Scientist: An isoleucine on a strand, with helices nearby, marks this site on the bacterial putative regulatory protein SAMN02745216_01516.

The target is: MEKKAEREKAGREKAERDFENKRQYLTGLRPDPMLNIGFGNRVAAHRVVAIVTPNTSPMKRLKDEAKKAGRLVDATCGRKTRAILVMDSNHVILSAIQADTLAQRYAAVRDKKEEGTQNEPE

The starting nanobody, numbered sequentially like the target, is: EVQLVESGGGLVQPGGSLRLSCAASGFTISSYYISWVRQAPGKGLEWIGRISTGGSTDYNPSLKSLVTISRDNSKNTLYLQMNSLRAEDTATYYCARPGPGLKASKYYMVGLEYWGQGTTVTVSS

Structure prediction before any mutation:
């Protein structure tokens, strides 16, 4: 039982390292693509873990926990929250742009970077 | 009305197994990719895996050896089988469905619109 648990822990740690290495490989492309989240705010797309809708109990809990921990970033400029972005730092960012729209922007930014084209103009 | 309800959580000893259920209503569960996601206390969201419309599964590599996702279309229910549980698997477990415009995204936690309330699993001796 202890030997099995040690093997499983080692397997989890290896798989976690491989997963993180893949993310780092993708972020090695330069410059890092930026995701427009509204009102002149942008985030590094490669550091976005999740883009979700705000109108669920789990997402209210996620927001509350982030606020208590000082990890909540309100980028709505006072408008209604339409999307939540979760960053690889566990920061939770509120945006007034709809989650579907952010997801489409995210895919467009990531697909363009994957093609190896020149950087987007400023 | 689209709803997802997780159940089957509870207290389990290290090394134990547990099967979670996600009952869906308001849509046909085989019409969407459905994900399992968890959140450990004080941590962010961690994607566990998903099942496609055709029944193919895809897993977080760090969890692949411990979990199996399955589906029973006649009960409109999704399952998460977890084995060899450890203290770090203590979390609230959610099932989640994408919005209709993002039925099958290659980005596994982008566009998840519908979530259940979650079921809590505690792994402790």
């Amino acid at each position: 039982m202890e030997k099995k648990a040690e093997r499983e822990k080692a397997g989890r740690e290896k798989a976690e390292r491989d997963f993180e290495n893949k993310r780092q490989y993708l972020t090695g492309l330069r410059p890092d693509p930026m995701l427009n989240i509204g009102f002149g705010n942008r985030v590094a797309a490669h550091r976005v873990v999740a883009i979700v809708t705000p109108n669920t109990s789990p997402m209210k809990r996620l927001k509350d926990e982030a606020k208590k921990a000082g990890r909540l970033v309100d980028a709505t400029c006072g408008r209604k929250t339409r999307a939540i972005l979760v960053m690889d730092s566990n920061h939770v960012i509120l945006s007034a742009i709809q989650a579907d729209t952010l997801a489409q922007r995210y895919a467009a930014v990531r697909d363009k970077k994957e093609e190896g084209t020149q950087n987007e103009p400023e | 009305e689209v709803q997802l309800v997780e159940s089957g959580g509870g207290l389990v000893q290290p090394g134990g197994s547990l099967r979670l259920s996600c009952a869906a209503s308001g849509f046909t569960i085989s019409s969407y990719y459905i994900s399992w996601v968890r959140q450990a206390p004080g941590k962010g969201l961690e994607w566990i895996g998903r099942i496609s419309t055709g029944g193919s599964t895809d897993y977080n590599p760090s969890l692949k050896s411990l979990v199996t996702i399955s589906r029973d279309n006649s009960k409109n229910t999704l399952y998460l089988q977890m084995n060899s549980l450890r203290a770090e698997d203590t979390a609230t477990y959610y099932c989640a469905r994408p919005g209709p415009g993002l039925k099958a995204s290659k980005y596994y936690m982008v566009g998840l619109e519908y979530w259940g309330q979650g079921t809590t699993v505690t792994v402790s001796s």

Colleague: That isoleucine is target I51, and the binder's CDR3 loop lies along it. All structures and binding changes here are computed, with no measurement to confirm them.

Scientist: Briefly, how does the binder candidate K106S/Y107W change binding?

Colleague: It sharply erodes predicted binding. Binder K106 forms salt bridges with target D111 and E114, while binder Y107 rests against target Y106, A107 and R110 and hydrogen-bonds to D111. The candidate has no reliable pose. Losing the charge or the hydroxyl could be responsible.

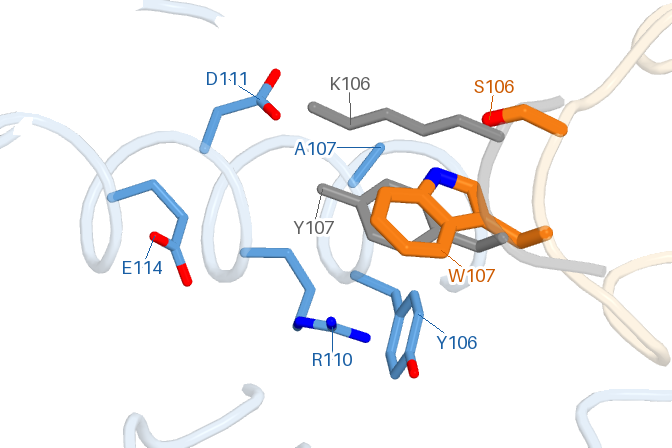
K106S/Y107W, with old side chains gray, new ones orange, and target Y106, A107, R110, D111 and E114 blue. Here and below, any dashes link polar atoms that lie close in one sampled model; the description keeps to bonds found in a majority of the models.

Scientist: Does V110I compromise binding relative to the starting design?

Colleague: No, it's a predicted improvement and becomes the running best. Binder V110 touches target I51, A103 and Y106. Isoleucine keeps those and adds A50 as the pose shifts, so its extra carbon probably fills the space between strand and helix better.

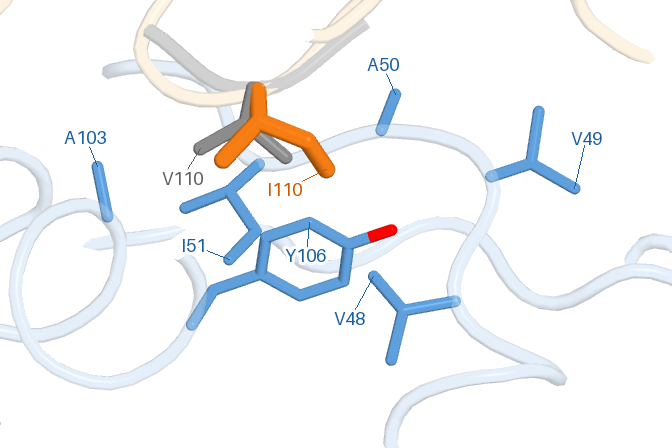
V110I beside target A50, I51, A103 and Y106.

Scientist: True or false: Y107H/M109I makes it a weaker binder.

Colleague: True, it is predicted to be much weaker. Binder Y107 lies against the target helix and bonds to D111. Binder M109 covers target V49 and A50 and makes a backbone hydrogen bond with I51. No dependable placement emerges for the replacements, and neither can be blamed alone.

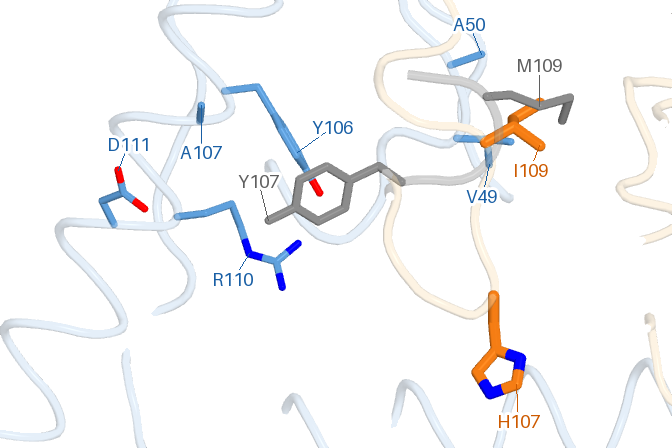
Y107H/M109I with target V49, A50, Y106, R110 and D111.

Scientist: Does L112S tend to improve or spoil binding?

Colleague: It spoils modelled binding badly. Serine keeps the backbone hydrogen bond that binder L112 makes to target I51, but binder M109 loses its own. The leucine side chain may help hold the loop in shape.

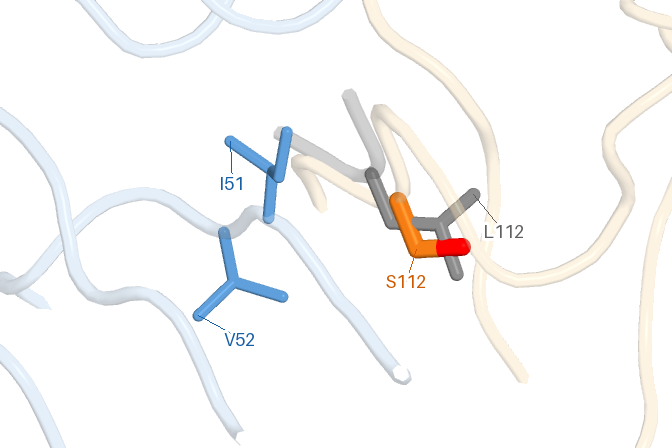
L112S next to target I51 and V52.

Scientist: How would binding shift with Y33T/E113A?

Colleague: It is expected to strengthen, and both mutations carry forward. Binder position 33, in CDR1, has no lasting target contact either way. At binder 113, alanine keeps the backbone hydrogen bond to target T53 but gives up glutamate's packing there, and the pose moves. In the starting design E113 sits near target D100, so removing a negative charge might help, though the pair hides which mutation matters.

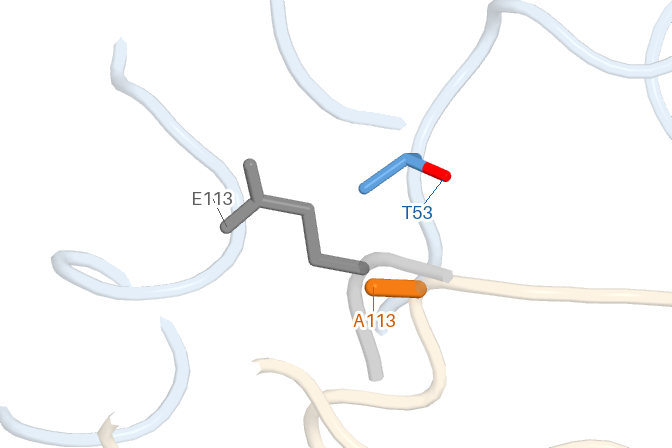
E113A beside target T53.

Scientist: Is Y108G/A113F affinity-enhancing, affinity-reducing or neutral?

Colleague: Affinity-enhancing by prediction, making it the running best. Neither residue at binder 108 steadily touches the target. Binder F113 retains alanine's backbone bond to target T53 and adds packing against V52, T53, A99 and D100. The pose adjusts, and binder L112 loses its bond to target I51. The ring's added contact plausibly outweighs that, although Y108G may contribute.

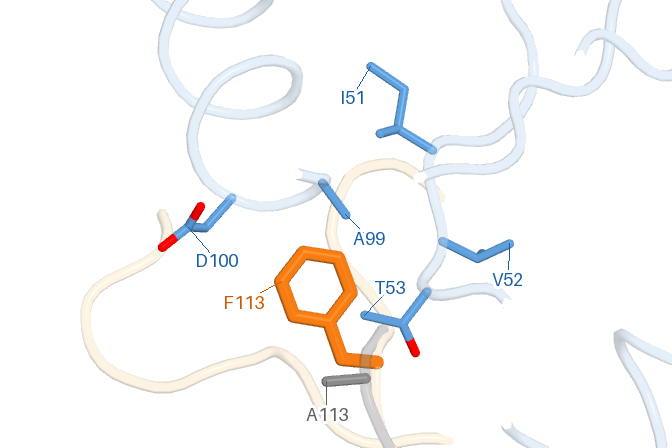
A113F among target V52, T53, A99 and D100.

Scientist: What does G111K do to binding?

Colleague: It severely erodes computed binding. Binder G111 pairs its backbone with target I51, and with lysine there is no trustworthy pose. Such a close approach probably leaves little room for a side chain.

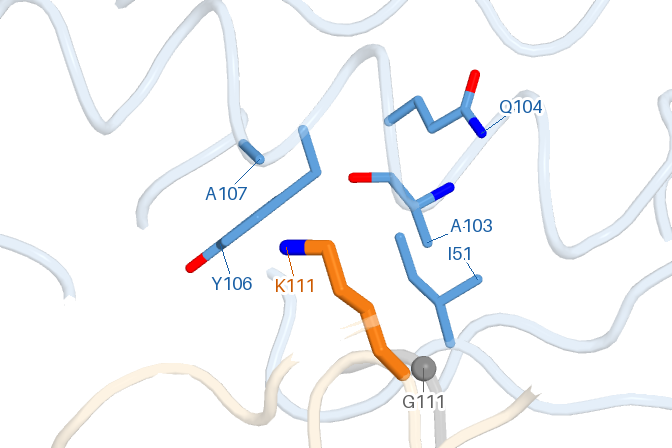
G111K laid onto the earlier pose, near target I51, A103, Q104, Y106 and A107.

Scientist: Does Y32I/M109I compromise binding relative to the running best?

Colleague: Yes, predicted binding drops. Binder position 32 has no consistent target contact before or after. At binder 109, isoleucine still touches target A50 but loses methionine's contact with V49 and the backbone bond to I51. Branching near the backbone may suit this spot less than a flexible chain, though Y32I could share the blame.

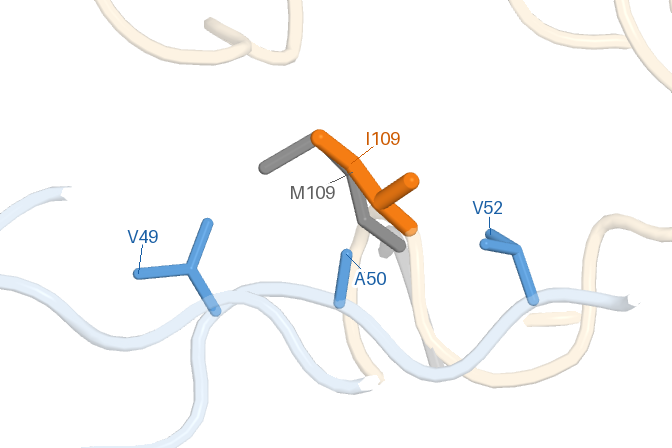
M109I beside target V49, A50 and V52.

Scientist: True or false: R50Y weakens the binder.

Colleague: False; its modelled binding barely shifts, and the running best stays. Neither arginine nor tyrosine at this CDR2 position holds a contact with the target, which fits the result.

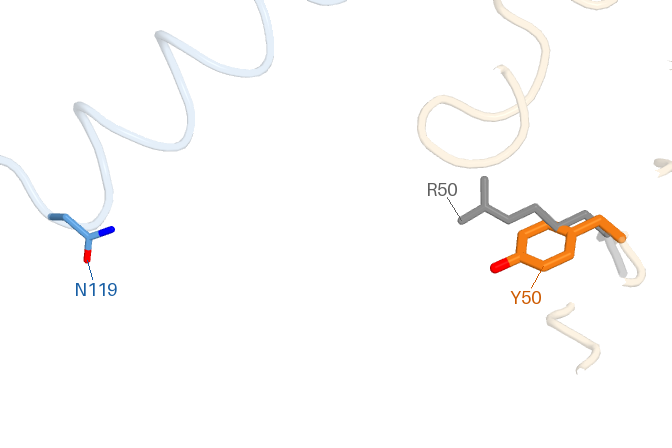
R50Y shown with target N119.

Scientist: Would I110L improve or spoil binding?

Colleague: It is predicted to spoil it greatly. Binder I110 nestles among target A50, I51, A103 and Y106, whereas the leucine candidate cannot be placed with confidence. The two residues are the same size, so shape seems to matter: isoleucine and valine branch at the first side-chain carbon, leucine one further out.

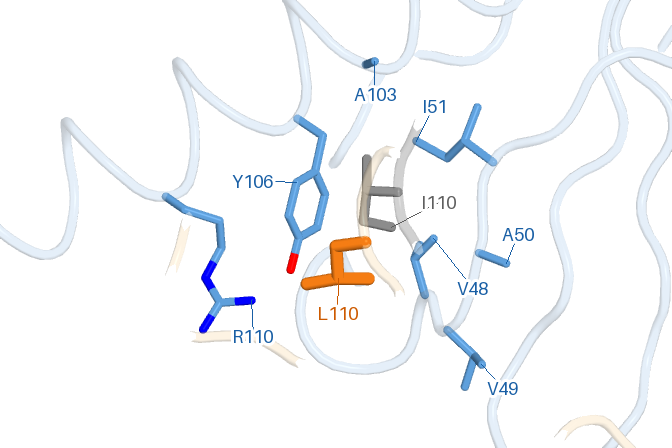
I110L among target A50, I51, A103 and Y106.

Scientist: How would binding shift if the binder took on R50E/M109F?

Colleague: It is expected to weaken a great deal. Binder R50 has no stable target contact, while M109 lies along target V49, A50 and I51. The candidate lacks a convincing pose. A rigid ring may fit that strand poorly, but the charge reversal cannot be excluded.

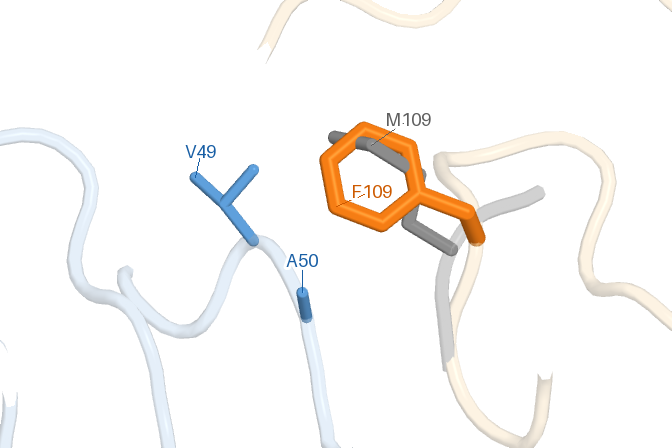
M109F overlaid on the earlier pose, with target V49 and A50.

Scientist: Classify the effect of K103S/G111L on affinity.

Colleague: Strongly affinity-reducing, as computed. Binder K103 makes no persistent target contact, G111 bonds to target I51, and the candidate has no reliable placement. Lysine alone at 111 fares similarly, so crowding there is the likelier cause.

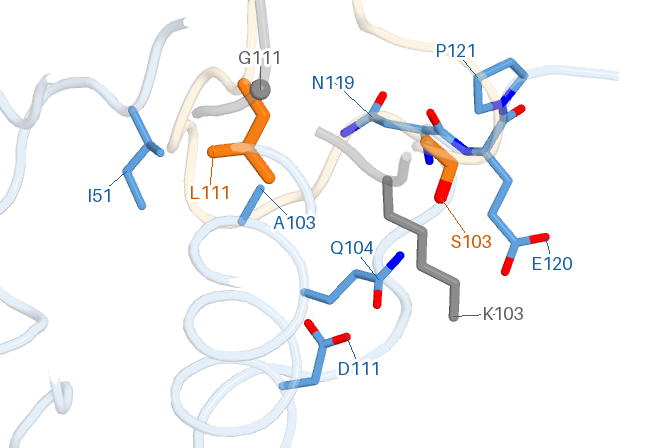
K103S/G111L superimposed on the earlier pose, with target residues including I51, A103, Q104 and D111.

Scientist: How does P98V/G99L change binding?

Colleague: Predicted binding falls steeply. Neither original CDR3 residue steadily contacts the target, nor does the new valine, and the leucine only grazes target D100 and A103. As the pose shifts, binder M109 loses target A50 and its bond to I51, and binder I110 loses target A103. Proline and glycine may set the loop's geometry.

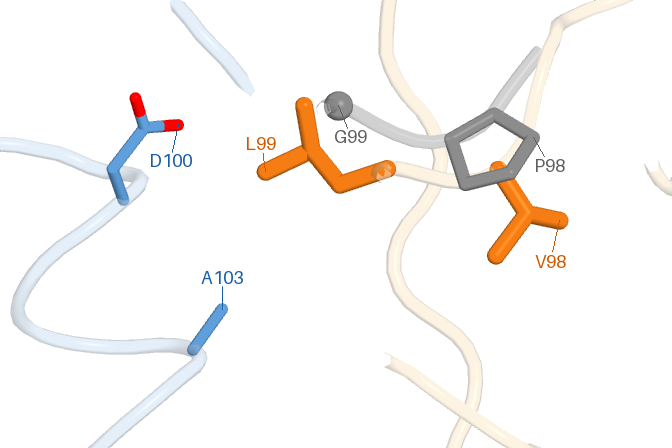
P98V/G99L near target D100 and A103, with the old binder laid onto the new pose.

Scientist: Does I110F compromise binding?

Colleague: Yes, heavily, in the prediction. Isoleucine's fit against target A50, I51, A103 and Y106 gives way to an uncertain pose. The ring is probably too bulky, or badly shaped, for a spot that also disfavors leucine.

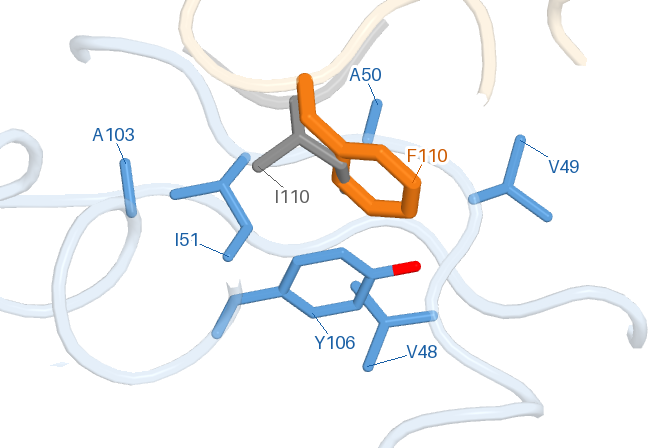
I110F placed on the earlier pose, among target A50, I51, A103 and Y106.

Scientist: True or false: A104S/F113K gives a weaker binder.

Colleague: True, far weaker as modelled. Binder A104 has no regular target contact, and serine merely brushes target E122. Binder K113 keeps the backbone bond and packing at target T53 but loses V52, A99 and D100, forming no salt bridge with that aspartate. Lost ring packing is the likely explanation, though the mutations come together.

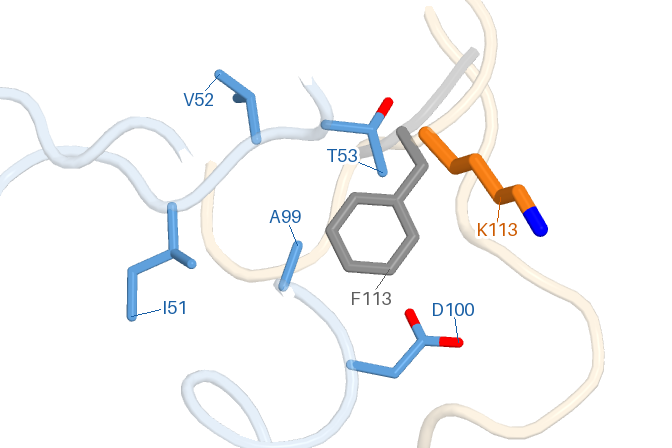
F113K beside target V52, T53, A99 and D100.

Scientist: Which design is best overall?

Colleague: The one carrying Y33T/Y108G/V110I/E113F. It has a confidently modelled interface and is predicted to bind far better than the start.

Its sequence is: EVQLVESGGGLVQPGGSLRLSCAASGFTISSYTISWVRQAPGKGLEWIGRISTGGSTDYNPSLKSLVTISRDNSKNTLYLQMNSLRAEDTATYYCARPGPGLKASKYGMIGLFYWGQGTTVTVSS

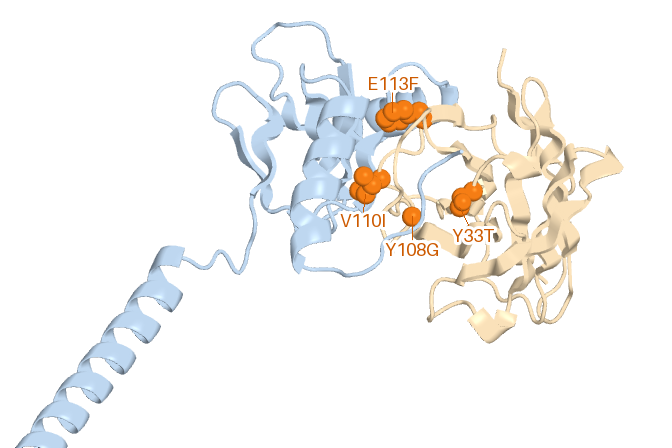
The final complex, with the target pale blue, the binder pale orange and side chains that differ from the start as orange spheres.

Scientist: What does this target want from a binder?

Colleague: The predictions favor a CDR3 running along the target strand, with backbone hydrogen bonds from binder M109 and G111 to target I51, and from binder F113 to target T53. In that loop they favor flexible methionine at 109, isoleucine at 110, glycine at 111 and an aromatic ring at 113.

The framework completes the modelled interface. Binder L45, Y94 and W115 cover target L62, P58, and V52 with M59, respectively, while binder Q39 and Q117 hydrogen-bond to target E65 and R61.

In the binder, the predictions disfavor bulk at 111, leucine or phenylalanine at 110, and serine at 112. Paired mutations also suggest avoiding lysine at 113 and keeping P98, G99, K106, Y107 and M109.